Interviewer: A tyrosine stands out in this site, lying against the binder's first helix. The target is Ubiquitin-like protein 4A-A from Oncorhynchus mykiss: MILTVKPLQGKECNVQVTEDEKVSTVKELVSERLNIPASQQRLLYKGKALADEHRLSDYSIGPEAKLNLVVRPAGERSGVAGMASSSSAVGGVWQTLSTVLAKHFSPADAAKVQEQLVKDYERSLRQLSMDDIERLAGRLLHPDSEGMDTSYMD

The starting minibinder has 66 residues: PPSPAAARLLARTIALIVHLIARLMRKYAGMPRIREALKDVAYEFVYEATDDDDVRDSLGRFIDRQ

Folding the sequences together gives this model.
């Protein structure tokens, strides 16, 4: 089967694997194609980080699945030597959002999307009680309690 | 290390932003390229904004349904 691996920055690549393959094997193939050491790779499927020792079938990854790739310098995990800018990712959540938007939209469109989201966020904080916000967040954070109703925010 | 209250506030903030991205995706339902780009942004934003695997998994499943 062919997986699409989409980095935060740069073009997607495709890798041909079987469902029995380990995640570490997928990372080696991505390393060959993108020239990124496997130790610096974090593969995501539907928001879940894939463990190297597990197989693709363990995550129910099928044909034509899209994986997101996050590249982390090896020093981030083993004590950094020079790539340690905001590696702990504790800058503002909005700064994080801006960085991600810039990879998917033109600078003008990214700015418009972020401005709209900031406006909507501030409006939500003004209009909703703290209890309302916690109920909304709880619904997203615990989707197994289905019956999600987003009408509070629409 | 962040306090439990700070971690809960961060998770709440991320969840609210993801909800607002999903609302924007519905606004652009007639524009598949924009909607798909927003969906990709939502997945990647969650992963970058928190290290909590439970938060990532829960919001990822929410985004899947959008």
């Amino acid at each position: 089967m062919i997986l699409t691996v989409k980095p935060l920055q740069g073009k997607e690549c495709n890798v041909q694997v079987t469902e029995d393959e380990k995640v570490s094997t997928v990372k080696e193939l991505v390393s060959e194609r993108l020239n990124i050491p496997a130790s610096q790779q974090r593969l995501l499927y539907k928001g879940k980080a894939l463990a190297d020792e597990h197989r693709l079938s363990d995550y129910s990854i099928g044909p034509e699945a899209k994986l997101n790739l996050v590249v982390r310098p090896a020093g981030e995990r083993s004590g950094v030597a020079g790539m340690a800018s905001s590696s702990s990712a504790v800058g503002g959540v909005w700064q994080t959002l801006s960085t991600v938007l810039a990879k998917h939209f033109s600078p003008a469109d990214a700015a418009k999307v972020q401005e709209q989201l900031v406006k909507d966020y501030e409006r939500s904080l003004r209009q909703l009680s703290m209890d309302d916000i916690e109920r909304l967040a709880g619904r997203l954070l615990h989707p197994d309690s289905e019956g999600m109703d987003t009408s509070y925010m629409d | 290390p962040p306090s439990p209250a700070a971690a809960r506030l961060l998770a709440r903030t991320i969840a609210l932003i993801v909800h607002l991205i999903a609302r924007l995706m519905r606004k652009y339902a007639g524009m598949p390229r924009i909607r798909e780009a927003l969906k990709d942004v939502a997945y990647e934003f969650v992963y970058e904004a928190t290290d909590d695997d439970d938060v990532r998994d829960s919001l990822g499943r929410f985004i899947d349904r959008q």

Designer: All structures and outcomes here are computed, and none is measured. Swapped residues are always the binder's, and the partners they touch are the target's.

Interviewer: Take p.Ala11Tyr, p.Leu16Trp, p.Tyr47Glu and p.Asp57Trp. Leu16 touches Tyr121, Tyr47 meets Arg42, Leu44 and Val70, and the others make marginal contact.

Designer: The modelled interface is about as good, so the start remains the current lead. Trp16 hydrogen-bonds to Ser124 and Glu47 pairs with Arg42, but packing lost elsewhere on Tyr121 may offset this.

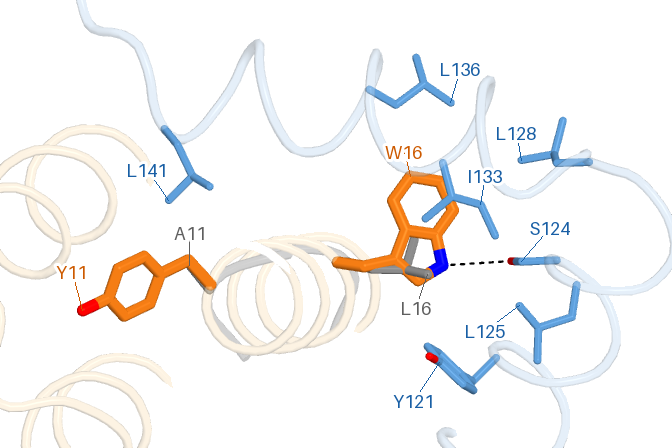
Swaps p.Leu16Trp and p.Ala11Tyr, old side chains gray and new orange, with target Tyr121, Ser124 and Leu141 blue. Here and below, any dashes link polar atoms that lie close in one sampled model; the discussion ignores those that don't recur across predictions.

Interviewer: What about p.Leu20His and p.Asp40Asn? Leu20 rests on Asp120 and Tyr121, while Asp40 salt-bridges Lys6.

Designer: The calculation favors this variant, which becomes the current lead. His20 keeps that packing and hydrogen-bonds to Ser124 and Asp120's backbone, while binder Glu36 takes over Lys6. Histidine plausibly suits this partly polar patch, though neither swap is isolated.

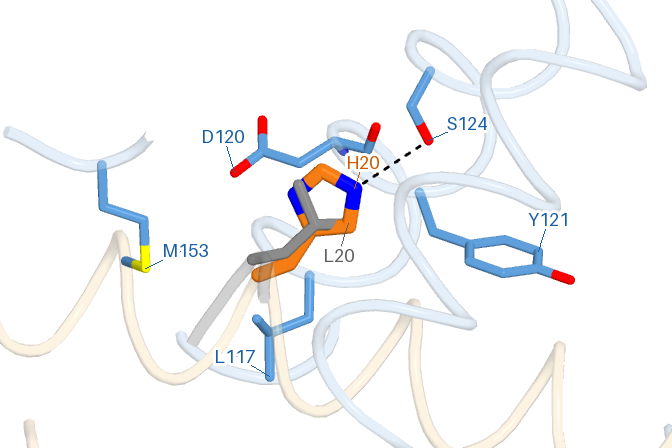
Swap p.Leu20His beside target Asp120, Tyr121 and Ser124.

Interviewer: And p.Leu9Arg with p.Ser58Ala? Leu9 grazes Val90, and Ser58 hydrogen-bonds to Leu141's backbone.

Designer: Expected affinity hardly moves. Arg9 finds no steady partner and Ala58 still touches Leu141, suggesting that hydrogen bond is dispensable.

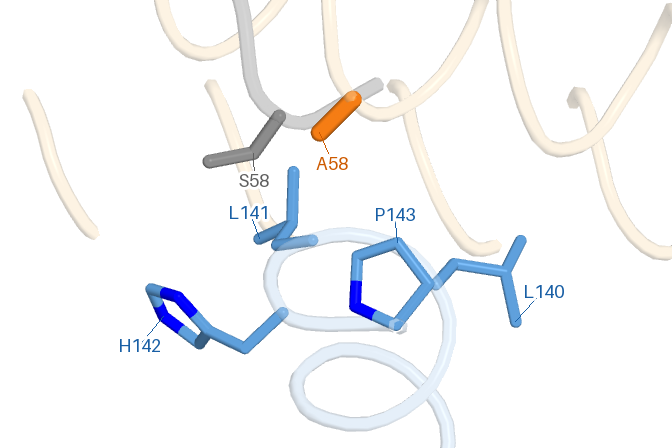
Swap p.Ser58Ala beside target Leu141.

Interviewer: Consider p.Ala37Arg and p.Glu48Gly. Ala37 meets Phe105, while Glu48 brushes Thr96 and Val100.

Designer: The calculation is indifferent. Arg37 retains Phe105 and Gly48 stays peripheral, which may explain it.

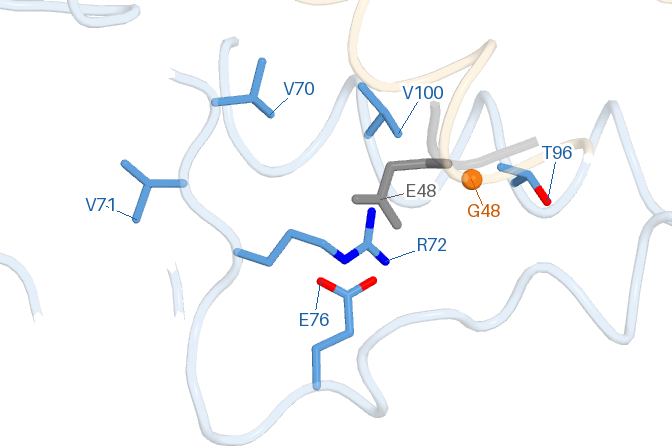
Swap p.Glu48Gly near target Arg72, Thr96 and Val100.

Interviewer: Suppose p.Ser58Ala, at Leu141, accompanies p.Arg61Gln, where Arg61 salt-bridges Asp144?

Designer: The prediction stays level. Both new residues reach Pro143, and Gln61 also meets Lys46, perhaps compensating for the lost bridge.

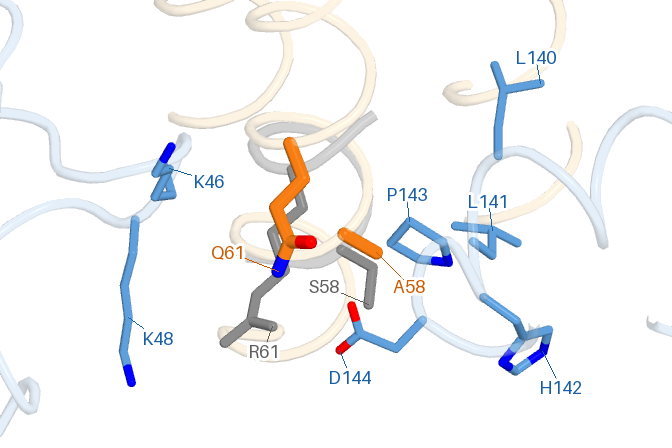
Swaps p.Ser58Ala and p.Arg61Gln near target Pro143 and Asp144.

Interviewer: Now combine that pair with p.Phe45Leu and p.Arg56Gln. Phe45 lies against Val93, Thr96 and Leu97, and Arg56 skims Gly47.

Designer: The modelled interface improves, and all four swaps enter the current lead. Leu45 keeps Thr96 and Leu97, while binder Thr13 gains Val90 and Val93. The smaller leucine may let the helices settle, but Gln56 or the combination could be responsible.

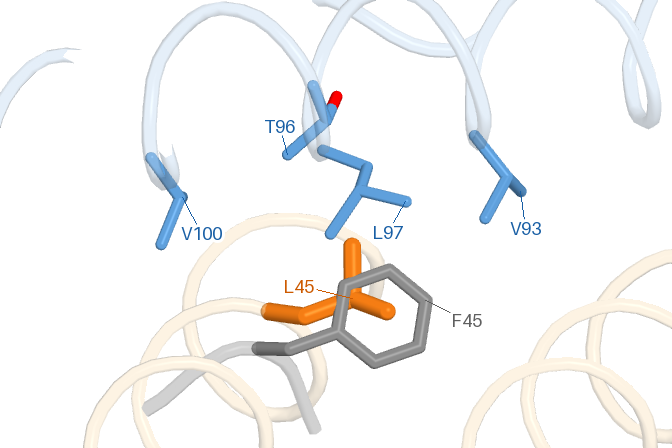
Swap p.Phe45Leu beside target Val93, Thr96 and Leu97.

Interviewer: How about p.Leu24Asn, p.Asn40Leu, p.Tyr47Phe and p.Asp57Phe? Leu24 touches Leu117, and Tyr47 meets Arg42, Leu44 and Val70. Asn40 and Asp57 hydrogen-bond to the backbones of Leu8 and Ala49, respectively.

Designer: They are expected to reduce affinity greatly. The binder shifts, both hydrogen bonds vanish, and Asn24 scarcely reaches Leu117. Any of these losses could contribute.

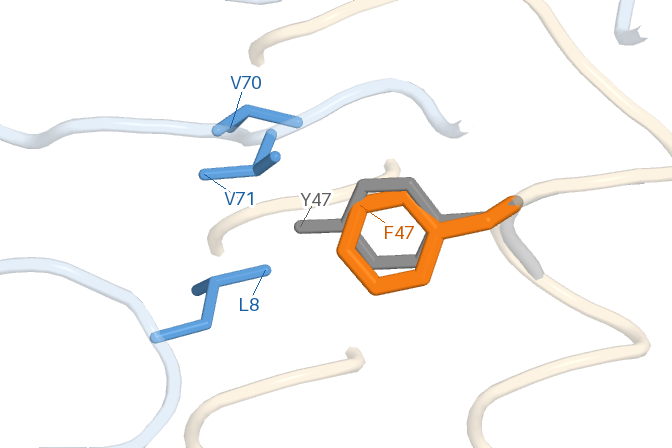
Swap p.Tyr47Phe near target Leu8 and Val70, with the old binder overlaid on the new pose.

Interviewer: And p.Arg23Lys with p.Glu48Gly? Arg23 lacks a steady partner, and Glu48 makes only glancing contacts.

Designer: Predicted affinity is similar. Gly48 forms a backbone hydrogen bond with Gly79, possibly balanced by binder Asp57 losing Ala49.

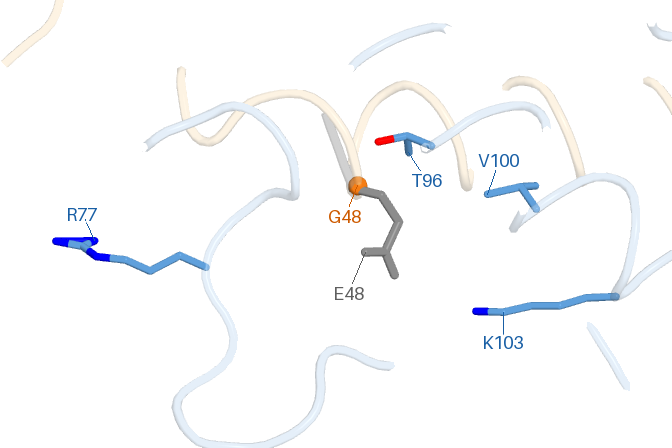
Swap p.Glu48Gly near target Arg77 and Thr96.

Interviewer: Take p.Leu45Tyr, p.Ala49Arg, p.Phe62Gln and p.Arg65His. Leu45 contacts Thr96 and Leu97, Phe62 contacts Leu140, and the others sit at the fringe.

Designer: The calculation strongly disfavors this variant and cannot place the binder reliably. Crowding at position 45 or lost hydrophobic packing at 62 is conceivable, but there are no dependable contacts to check.

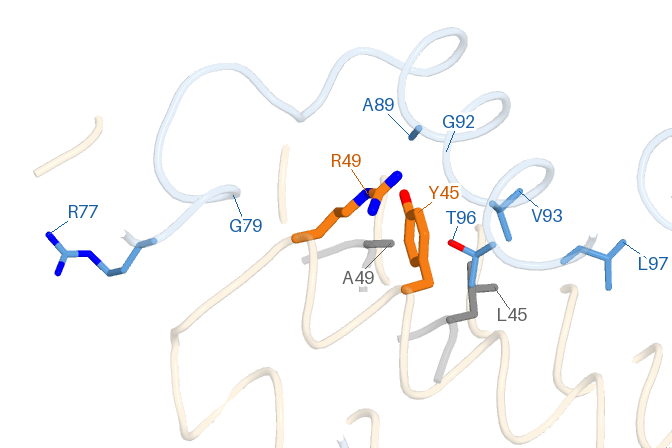
Swaps p.Leu45Tyr and p.Ala49Arg with target Val93, Thr96 and Leu97.

Interviewer: What of p.His20Leu and p.Gln61Glu? His20 hydrogen-bonds to Ser124, and Gln61 brushes the Lys46 loop.

Designer: The modelled interface deteriorates sharply. Leu20 cannot make that bond, and Glu61, despite a backbone bond to Gly47, approaches the likewise negative Glu146. Both may hurt.

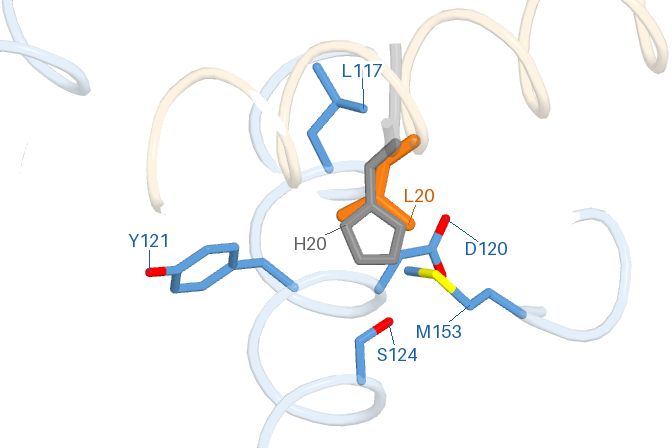
Swap p.His20Leu beside target Asp120, Tyr121 and Ser124.

Interviewer: And p.Thr13Ile with p.Val41Thr? Thr13 touches Val90 and Val93, while Val41 sits among Val100, Leu101, His104 and Phe105.

Designer: It is roughly a computed tie. Ile13 adds Ala89 and Thr41 retains only Val100 and Leu101, so the effects may cancel.

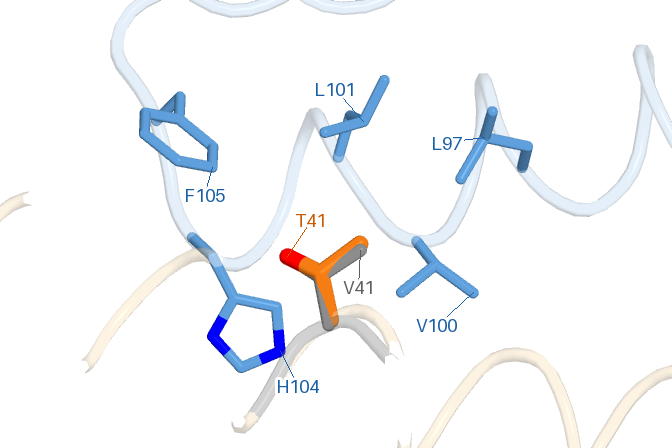
Swap p.Val41Thr among target Val100, Leu101 and His104.

Interviewer: Consider p.Glu44Tyr and p.Val55Trp. Glu44 salt-bridges Lys103 and hydrogen-bonds to Gln9 and His104, and Val55 touches Leu141.

Designer: A large reduction in affinity is expected. Both aromatics pack more widely, but Tyr44 trades those polar links for a bond to Val71's backbone. Lost charge pairing or excess bulk could be the cause.

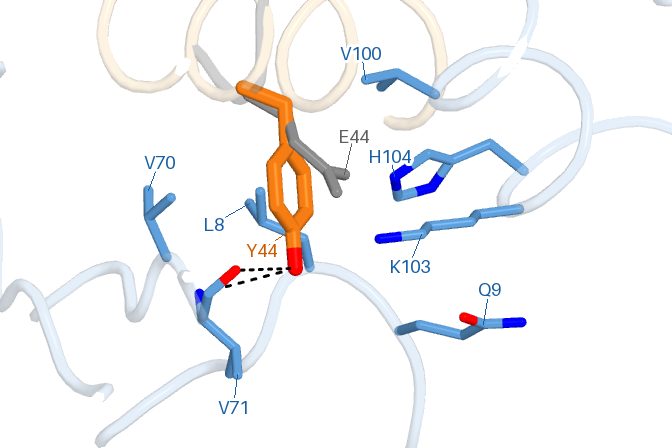
Swap p.Glu44Tyr near target Val71, Lys103 and His104.

Interviewer: How do p.Arg35Lys, p.Glu48Leu, p.Phe62Tyr and p.Asp64Ala fare? Phe62 meets Leu140, Asp64 meets Lys46, and the others touch little or nothing.

Designer: The modelled interface holds steady. Leu48 reaches Thr96 and Ser78, while Tyr62 and Ala64 preserve the existing packing, which probably explains the tolerance.

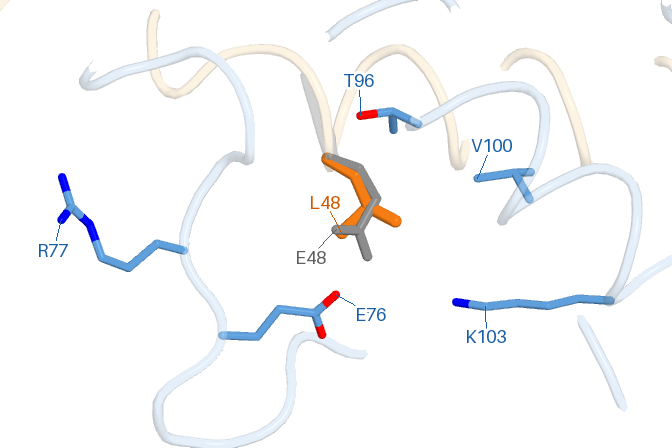
Swap p.Glu48Leu near target Arg77 and Thr96.

Interviewer: And p.Glu48Gly with p.Asp53Glu? Glu48 grazes Arg77, Thr96 and Val100, and Asp53 has no lasting contact.

Designer: This variant is slightly favored by the calculation and becomes the current lead. Gly48 only skims the target and Glu53 stays free, so the contacts do not explain the gain.

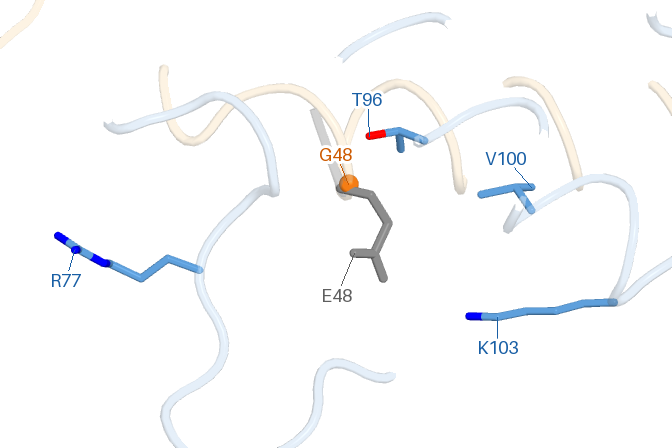
Swap p.Glu48Gly with target Arg77, Thr96 and Val100.

Interviewer: Take p.Leu10Ile, p.Asp51Tyr, p.Leu59Trp and p.Phe62Val. Leu10 touches Val80, Asp51 salt-bridges Arg72, and Leu59 and Phe62 share Leu140.

Designer: The modelled interface deteriorates badly, and the binder moves. Tyr51 hydrogen-bonds to Arg72 without pairing charges, and neither Trp59 nor Val62 holds Leu140. Either loss might matter.

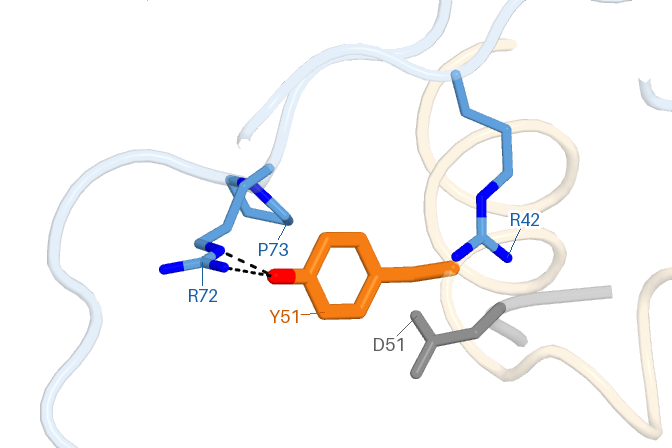
Swap p.Asp51Tyr near target Arg42 and Arg72, with the old binder overlaid on the new pose.

Interviewer: What about p.His20Asn, p.Asn40Tyr, p.Asp51Trp and p.Ala58Tyr? The old partners include Ser124, Leu8, Arg72 and Leu141, respectively.

Designer: The calculation heavily disfavors them. In a shifted pose, Asn20 still bonds to Ser124 and Tyr40 reaches Lys6 and Asn68, but Trp51 loses Arg72. The added bulk may displace the binder.

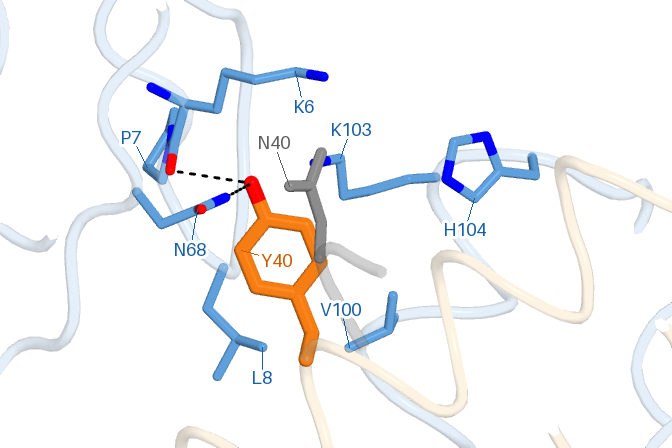
Swap p.Asn40Tyr near target Lys6, Leu8 and Asn68.

Interviewer: And p.Leu9Arg with p.His20Gln? Leu9 now rests on Ser86 and Val90, and His20 contacts Asp120, Tyr121 and Ser124.

Designer: This pair is expected to reduce affinity substantially. Arg9 has no stable partner, and Gln20 keeps the Ser124 bond but loses Tyr121. Arg9's earlier tolerance points toward the missing histidine ring, although Leu9 makes less contact in that earlier lead.

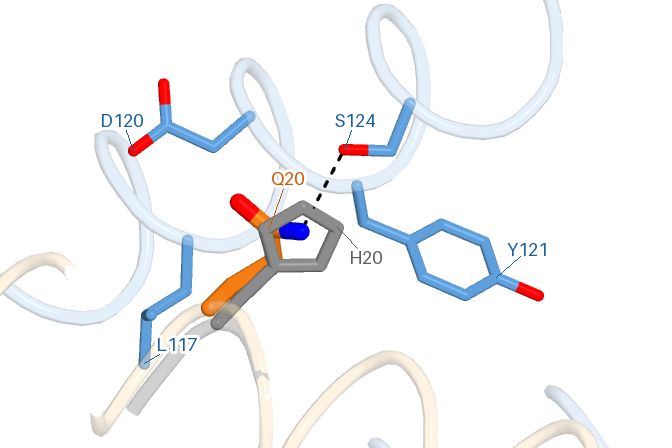
Swap p.His20Gln beside target Asp120, Tyr121 and Ser124.

Interviewer: Which design comes out best?

Designer: The one carrying p.Leu20His, p.Asp40Asn, p.Phe45Leu, p.Glu48Gly, p.Asp53Glu, p.Arg56Gln, p.Ser58Ala and p.Arg61Gln. Its interface is confidently modelled and greatly favored over the start: PPSPAAARLLARTIALIVHHIARLMRKYAGMPRIREALKNVAYELVYGATDDEDVQDALGQFIDRQ

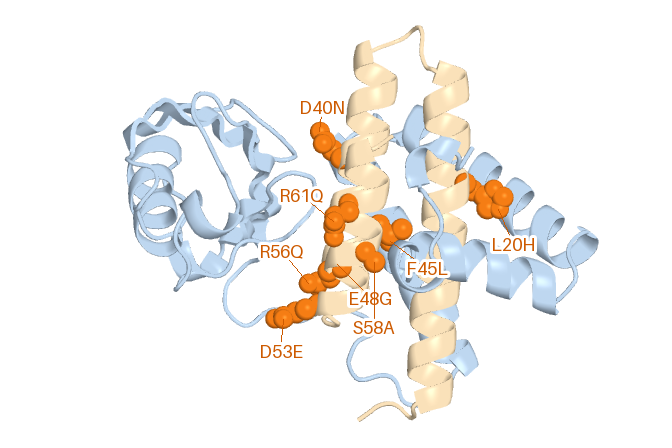
The final complex, target pale blue and binder pale orange, with changed side chains as orange spheres.

Interviewer: So what does this target want?

Designer: The predictions favor a hydrophobic face of well-fitted side chains. Binder Ala15, Val55, Ala58, Leu59 and Phe62 cover target Leu140 and Leu141. Binder Leu16 and Ile17 meet Tyr121, Ile21 and Leu24 meet Leu117, and Val41 and Leu45 line the target helix bearing Leu97 and Val100.

Around that face, they favor specific polar partners. Histidine at binder position 20 both packs against Tyr121 and hydrogen-bonds to Ser124. Acids at 44 and 51 pair with Lys103 and Arg72, while binder Asn40 and Asp57 bond to the target backbone. Position 48 tolerates quite different residues.

They disfavor variants that trade those polar partners for bulky aromatics, strip packing from Leu117 or Leu140, or put an acid near target Glu146. Because the swaps come in groups, these preferences remain inferences.